The target is an N-acetyltransferase from Psychromonas, possibly just one domain of the protein. The binder, an antibody Fv, sits on a largely helical site that mixes charged and hydrophobic side chains.

Target sequence: MLQLLKAKAYELKKLADFYAVCGYGGTFNSDDTVFYILQDNKLCAVVRIASEQGIPVLRGMQVLPHLRGQHIGKELLKYMMSKLSPNQLPCYCLPHSHLINFYGEAGFVIAEPSNTPEFLIKRKQSYLQQGLKIELMVKN

Starting design: VH: QVQLQESGPGLVEPSGTLSLTCAVSGGSSSNYFLATWVRQTPGTGLEWIGEIYSNGITNYNPSLKSRVTISVDKSKNQFSLKLSSVIAADTAAYYCAREELFSENGLYWGQGTLVTVSS VL: DIQMTQSPSSLSASVGDRVSITCRASQNIYSYLNWYQQKPGKAPKLLINAATNRQSGVPSRVSGSGSGTDFTLTISSLQSEDFATYYCQQDYSKSRTFGQGTKVEIK

Here is the predicted structure of the unmutated complex.
């Protein structure tokens, strides 16, 4: 049974430990909105919306390694999208190119360069220069 | 019930290596944990030495980082502390702790072991 | 490195007294502050995490407050079993830093 929850301030250290055991180096800022899933009362997935230069950016979608491939990430993404306030849109993400369909099912589309904050365009360019296959997507 | 037991030499010569093992028993099978070493020196309070996650990621106290190694052996359900180039100030009670991550009331402590650095 | 400064270093009080222990961080640690109790010859016991979140089995007379850089542990009516040394600890950074401790002695 899945429980989908929005993190309270006192839970953030537990979620940082989750990132650590997933091998993910991300951190939480005080302005981040964090969502997580419990499966049978056990933490299994975390995602956050960061505020970067005042722009909402989806970051840190992590599922425990042994639970990947069970649609848990999809359920968490759907929950997060249903809980966004109007001031958390448009929301951006920079997924690996093989994940375009995963985010597309939640309403993300390829971002138009003319309508996209410059710092995110430069971030995508930096990733491409590192040899990573990254797309820049937005949900309006 | 998860139980922790520290073991290792109680006396270490100056410039030697302090080596402790924490054995975890009581049927824990969690794939996700955080293991910690803390010490308490005579006349001082608690000092965090460092930690290791179940996936091998470590964080160390910056003042000890050059001399400390924490490792985990999942097959033996043990974790260890090595502190090199010891001096008299390293004489302390050493405690191990383990947190079963993502469960309520998952923090367990050993009873502590005194290690003396003396010739 | 984040330094944690406790005050006072020790105090003497009678059963029934209200006792307050303060902890100050050298920088903003938001609510990433824990309180531990340690009795002689025993391992530390976690009382409060995230500045205010009381652990299971900790009596309601023990409470934590504060955020940012200034934090307080309060024991509203001191009991004989509260005679111990108390430590704050930050876990905001990747290292965890204890305060120097506050010894609570029965007068």
């Amino acid at each position: 049974m899945l429980q989908l929850l929005k993190a309270k301030a006192y839970e953030l250290k537990k979620l940082a430990d989750f990132y650590a055991v997933c091998g993910y180096g991300g951190t939480f800022n005080s302005d981040d909105t964090v969502f997580y899933i419990l499966q049978d009362n056990k933490l299994c997935a975390v995602v956050r919306i960061a505020s970067e230069q005042g722009i909402p950016v989806l970051r840190g979608m992590q599922v425990l390694p042994h639970l990947r491939g069970q649609h848990i990430g999809k359920e968490l993404l759907k929950y997060m999208m249903s809980k966004l306030s109007p001031n958390q849109l448009p929301c951006y993400c920079l997924p690996h190119s093989h994940l375009i369909n995963f985010y597309g099912e939640a309403g993300f589309v390829i971002a138009e360069p003319s309508n996209t904050p410059e710092f995110l365009i430069k971030r995508k360019q930096s990733y491409l220069q590192q040899g990573l296959k990254i797309e820049l997507m937005v949900k309006n | 019930q998860v139980q922790l037991q520290e073991s290792g030499p109680g006396l270490v010569e100056p410039s030697g290596t302090l080596s402790l093992t924490c054995a975890v028993s009581g049927g824990s099978s969690s794939n996700y944990f955080l293991a910690t070493w803390v010490r308490q020196t005579p006349g001082t309070g608690l000092e965090w030495i460092g930690e290791i996650y179940s996936n091998g990621i470590t964080n160390y106290n910056p003042s000890l980082k050059s001399r400390v190694t924490i490792s985990v052996d999942k097959s033996k359900n043990q974790f260890s502390l090595k502190l090199s180039s010891v001096i008299a100030a390293d004489t302390a009670a050493y405690y191990c702790a383990r947190e079963e991550l993502f469960s309520e009331n998952g923090l367990y402590w050993g009873q502590g072991t005194l290690v003396t650095v003396s010739s | 490195d984040i330094q944690m400064t406790q005050s006072p270093s020790s105090l003497s009080a009678s059963v029934g007294d209200r006792v307050s222990i303060t902890c100050r961080a050298s920088q903003n640690i938001y609510s990433y502050l824990n309180w531990y109790q340690q009795k002689p010859g025993k391992a530390p016991k976690l009382l409060i995490n995230a500045a205010t979140n009381r652990q299971s089995g900790v009596p309601s007379r023990v409470s934590g407050s504060g955020s940012g850089t200034d934090f307080t542990l309060t024991i509203s009516s001191l009991q004989s079993e509260d005679f111990a040394t108390y430590y704050c600890q930050q876990d905001y950074s990747k290292s965890r830093t204890f305060g120097q401790g506050t010894k609570v002695e029965i007068k």

Numbering runs sequentially along each chain. Binder residues are marked VH or VL, and all others belong to the target. Structures and changes in binding are all computed, and none is measured.

At the start, VH Tyr32, Tyr53, Asn55 and Phe102 surround target Val21, while VL rests against Tyr10, Leu12, Lys13 and Ser30. Each design is built on, and compared with, the best so far, called the parent.

## Design 1: VL 32

What does VL Tyr32Ile do? It is predicted to strengthen binding and is carried forward. The tyrosine lies against Leu12 and Lys13, whereas isoleucine only grazes them and Ala9. Elsewhere, VH Phe102 gains a backbone-to-backbone hydrogen bond with Leu43, and VH Ser103 meets Lys42. Removing the ring may let the VH loop settle closer.

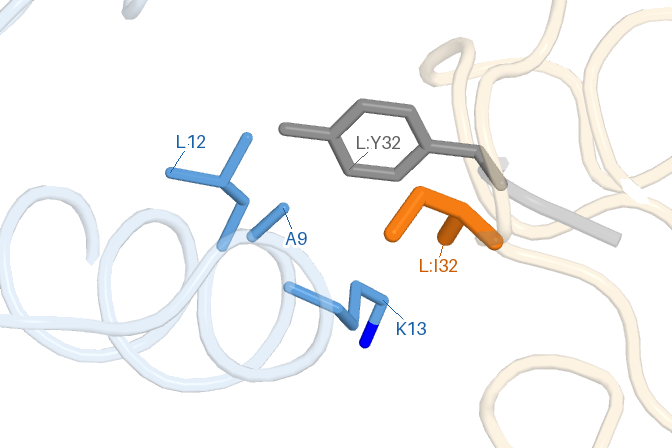
VL Tyr32Ile beside Ala9, Leu12 and Lys13, with the old side chain gray, the new one orange and the target's residues blue. These views use one predicted model apiece and draw its polar contacts as dashes; the text goes by what most predictions agree on, which may be fewer bonds.

## Design 2: VL 53

How does VL Asn53His fare? It ranks about level with the parent, which stays. Asparagine has no lasting contact here, while histidine leans on Tyr10. Two rings can pack well together, but this added contact brings no evident benefit.

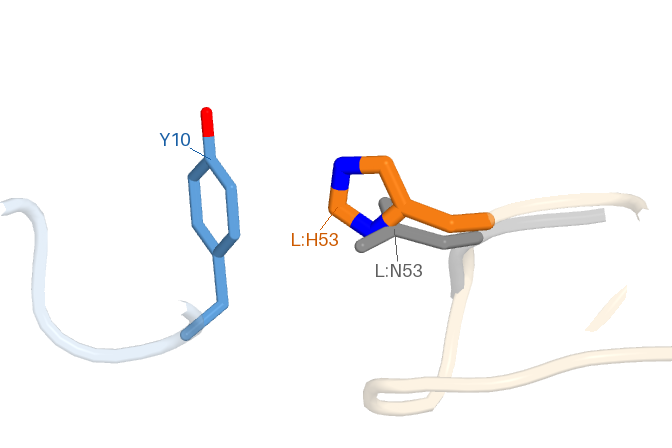
VL Asn53His next to target Tyr10.

## Design 3: VL 30 and 53

What if VL Tyr30Gln accompanies VL Asn53His? The pair is predicted to bind more tightly and becomes the parent. Histidine again meets Tyr10. VL Tyr30 packs against Ser30 and hydrogen-bonds to it, while glutamine just brushes Ala9, Leu12 and Ser30. Since histidine alone is neutral, the gain probably comes from glutamine or the combination, though the contacts do not show why.

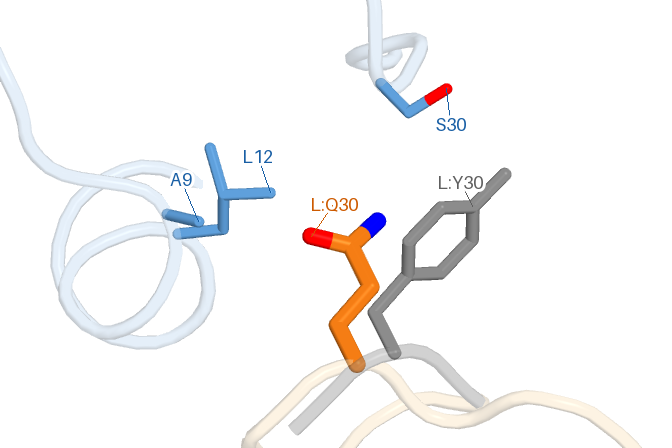
VL Tyr30Gln with target Ala9, Leu12 and Ser30.

## Design 4: VH 100 and VL 54

What comes of VH Glu100Asp with VL Arg54Leu? This design ranks lower and is set aside. One edit shortens an acid and the other removes a positive charge. Neither position holds a steady contact before or after, so the interface leaves the drop unexplained.

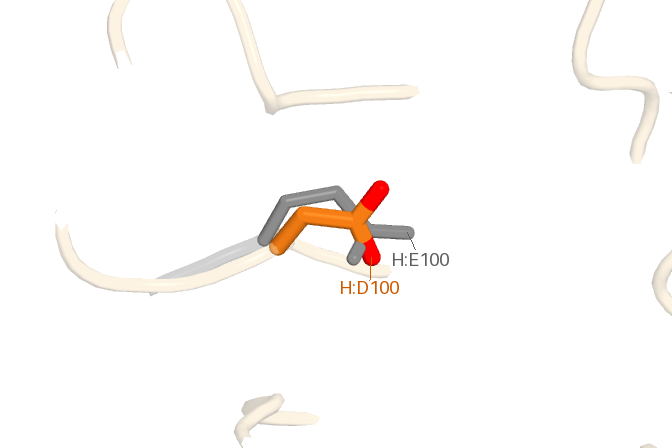
VH Glu100Asp, with no target residue near enough to draw.

## Design 5: VH 34 and 103

How do VH Leu34Arg and VH Ser103Glu affect the complex? They are predicted to weaken binding. Leucine lightly touches Lys13 and Asp17; arginine forms a salt bridge with Asp17 but brings its charge near Lys13. Glutamate, like serine, only skims Lys42. VH Phe102 gains Lys14 and loses Leu64. Repulsion may offset the new bridge, although neither edit is tested alone.

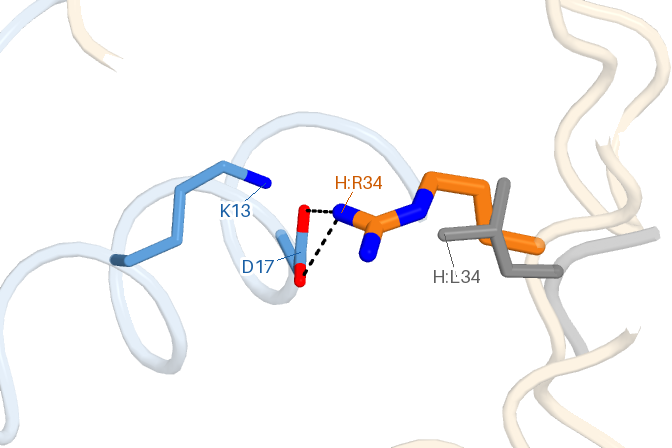
VH Leu34Arg with target Lys13 and Asp17.

## Design 6: VH 31 and 57

What happens with VH Asn31Ser and VH Ile57Ser? The design is predicted to bind more weakly. Asparagine brushes His66, isoleucine brushes Ala20 and Gly23, and neither serine keeps those contacts. VH Tyr32 also loses its hydrogen bond to the backbone of His66. These peripheral residues may help steady their neighbors.

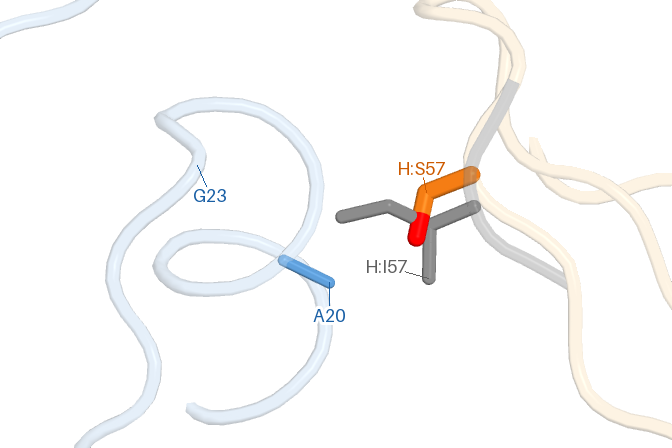
VH Ile57Ser near target Ala20 and Gly23.

## Design 7: VH 100

What does VH Glu100Asp do by itself? It ranks below the parent. Neither acid engages the target steadily, but VH Phe102 loses its packing against Leu64. The effect may therefore pass through the shape of the loop they share. It could also account for the drop in design 4.

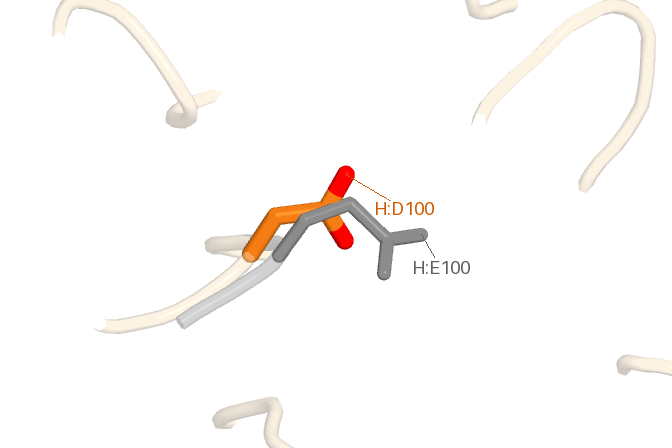
VH Glu100Asp, without any target residue close enough to show.

## Design 8: VH 99

How does the charge reversal VH Glu99Arg turn out? Predicted binding weakens. Glutamate sits close to the like-charged Asp17, yet arginine makes only glancing contact with it and forms no salt bridge. VH Tyr32 again loses its bond to the His66 backbone. An opposite charge presumably needs suitable geometry to pay off.

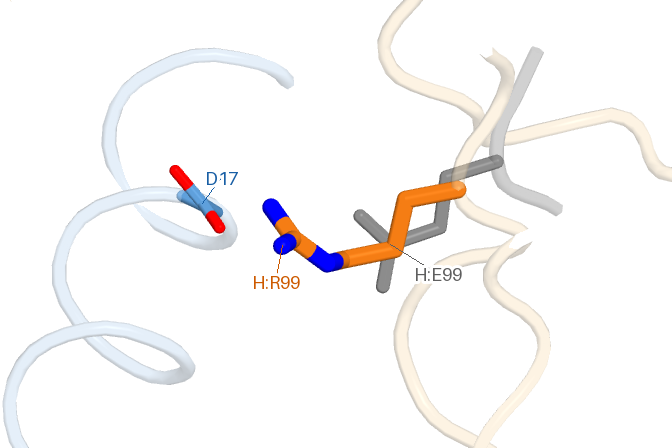
VH Glu99Arg beside target Asp17.

## Design 9: VH 53 and 103

What follows from VH Tyr53Ile with VH Ser103Thr? The design ranks far lower. Tyrosine hydrogen-bonds to Asp17 and covers Asp17, Ala20 and Val21, while isoleucine, lacking ring and hydroxyl, keeps only Val21. Threonine gives up serine's faint contact with Lys42. VH Tyr32 loses Pro65 and its His66 backbone bond, and VH Phe102 loses Leu64. Losing the tyrosine is the likelier cause, but it is not isolated.

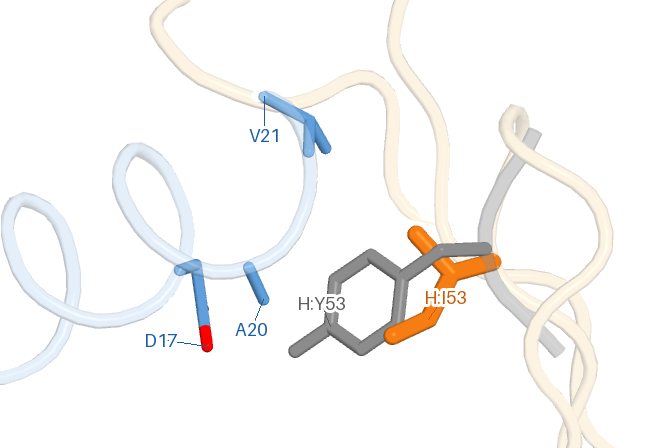
VH Tyr53Ile with target Asp17, Ala20 and Val21.

## Design 10: VH 31 and 101

What is the effect of VH Asn31Phe and VH Leu101Tyr? They are predicted to weaken binding greatly. In the parent, asparagine grazes His66 and leucine rests on Asp17. The variant cannot be placed reliably on the target, so its contacts are unknown. Either ring might crowd the interface.

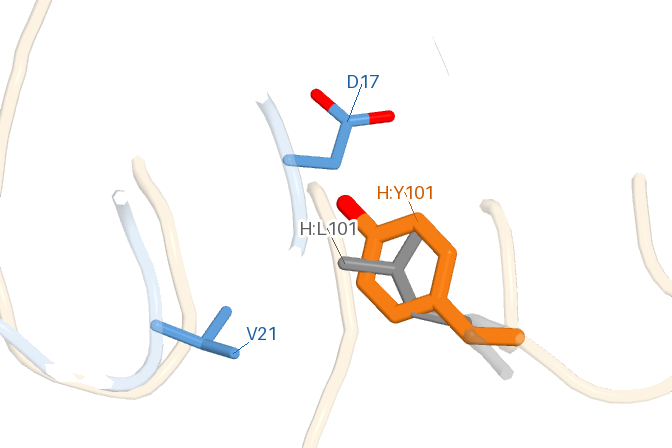
VH Leu101Tyr, overlaid on the parent's pose, with target Asp17 and Val21.

## Design 11: VH 100 and 102

What happens when VH Glu100Asp is paired with VH Phe102Leu? The design is predicted to bind more tightly, and both edits are carried forward. Leucine gives up phenylalanine's contacts with Asp17 and Val21 but keeps Phe18, Leu43, Leu64 and the backbone bond to Leu43. The pose shifts, and aspartate forms a salt bridge with Lys42, where glutamate had no steady partner.

VH Glu99 now pairs with Lys14, and VH Ser103 gains a backbone hydrogen bond to that lysine. VH Tyr32 trades Pro65 and its His66 hydrogen bonds for Phe18. Because aspartate alone ranks lower, the smaller leucine may be what lets the loop reach the lysines, though it is never tried alone.

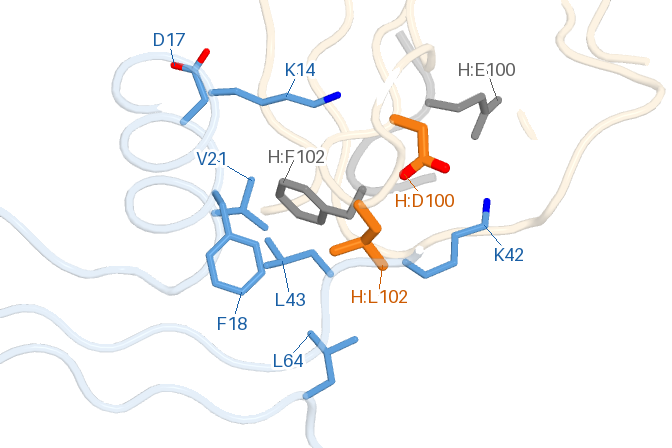
VH Phe102Leu and VH Glu100Asp among target Lys14, Asp17, Phe18, Val21, Lys42, Leu43 and Leu64.

## Design 12: VH 100

Where does VH Asp100Tyr lead? It ranks far below the parent. Tyrosine cannot replace aspartate's salt bridge with Lys42, and no dependable pose emerges. The lost charge, the added bulk or both could be responsible.

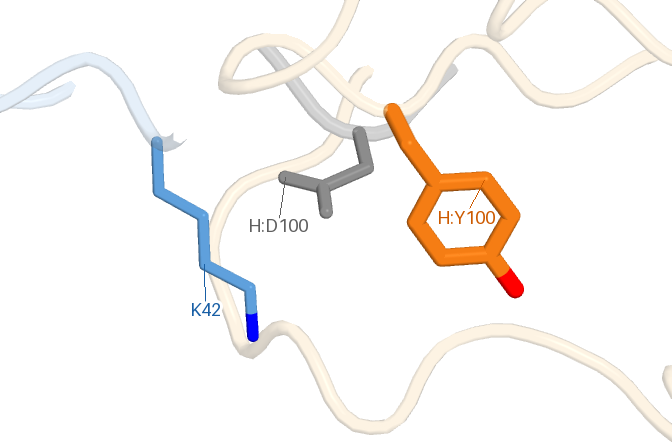
VH Asp100Tyr next to target Lys42.

## Design 13: VH 103 and VL 53

What about VH Ser103Glu with the reversion VL His53Asn? The pair is predicted to bind more weakly. Glutamate keeps the backbone bond to Lys14 and replaces serine's hydrogen bond to Lys42 with packing and a salt bridge. Asparagine, like histidine, now rests on Tyr10, and VH Leu101 gains Val21. These contacts do not explain the decline. Both designs containing VH Glu103 rank lower, but each carries another edit.

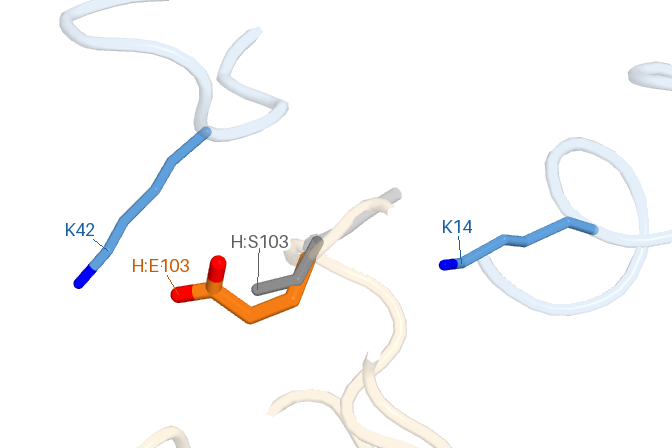
VH Ser103Glu with target Lys14 and Lys42.

## Design 14: VH 34 and VL 53

How do VH Leu34Asn and VL His53Phe compare with the parent? Predicted binding is much weaker. Leucine sits at the edge of Asp17 and histidine lies against Tyr10, but the variant's placement is too uncertain to assign contacts. A polar residue at VH 34 might unsettle the nearby loops, or phenylalanine might fit poorly.

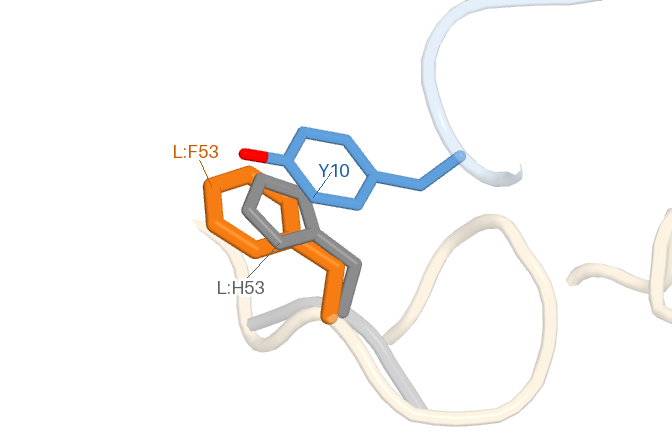
VL His53Phe beside target Tyr10.

## Design 15: VH 101 and 102

What results from VH Leu101Arg and VH Leu102Ile? The design ranks much lower and has no trustworthy pose. The parent's leucines cover Asp17 and the hydrophobic patch of Phe18, Leu43 and Leu64. Arginine adds positive charge near the target's lysines, while isoleucine branches next to the backbone that bonds to Leu43. Either could disrupt the fit.

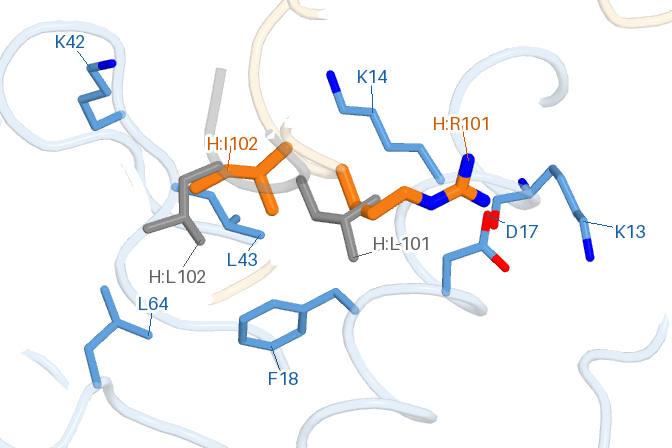
VH Leu102Ile and VH Leu101Arg, overlaid on the parent's pose, with target Lys13, Lys14, Asp17, Phe18, Lys42, Leu43 and Leu64.

## What the target favors

Design 11 is the best overall and ranks far above the start, with a confidently predicted interface. It carries VL Tyr30Gln, Tyr32Ile and Asn53His, plus VH Glu100Asp and Phe102Leu.

Final design: VH: QVQLQESGPGLVEPSGTLSLTCAVSGGSSSNYFLATWVRQTPGTGLEWIGEIYSNGITNYNPSLKSRVTISVDKSKNQFSLKLSSVIAADTAAYYCAREDLLSENGLYWGQGTLVTVSS VL: DIQMTQSPSSLSASVGDRVSITCRASQNIQSILNWYQQKPGKAPKLLINAATHRQSGVPSRVSGSGSGTDFTLTISSLQSEDFATYYCQQDYSKSRTFGQGTKVEIK

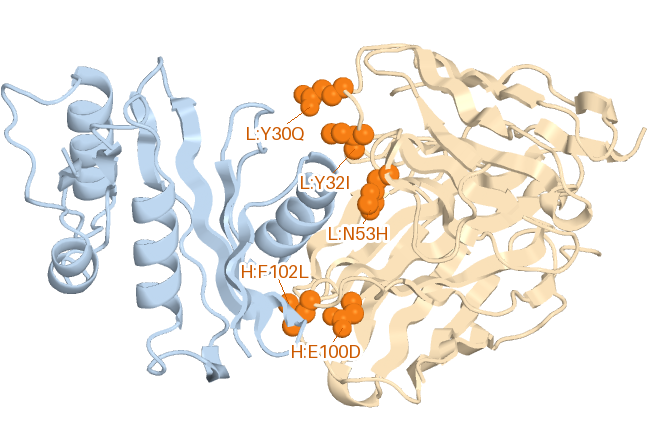
The final complex, with the target pale blue, the binder pale orange and side chains that differ from the start as orange spheres.

The predictions favor hydrophobic cover for Phe18, Val21, Leu43 and Leu64, supplied by VH Tyr32 and Leu102, with the latter's backbone bonded to Leu43. Along the helix, they favor keeping VH Tyr53, whose ring and hydroxyl suit Asp17, Ala20 and Val21, supported by hydrogen bonds from VH Asn55 and packing from VH Leu101.

Acids at VH 99 and 100 answer Lys14 and Lys42, with a small polar serine at VH 103, although aspartate is favored only in the company of VH Leu102. In VL, side chains smaller than tyrosine are preferred at 32 and probably 30. VL His53 lies on Tyr10, Asp91 meets Lys13, and Arg96 pairs with Asp17.

The predictions discourage arginine at VH 99 and tyrosine at VH 100. Less certainly, since the edits come in pairs, they discourage replacing the leucines at VH 34 and 101, trimming VH 31 and 57, or putting isoleucine at VH 102 or glutamate at VH 103. On this surface, an extra contact or salt bridge does not by itself ensure tighter predicted binding.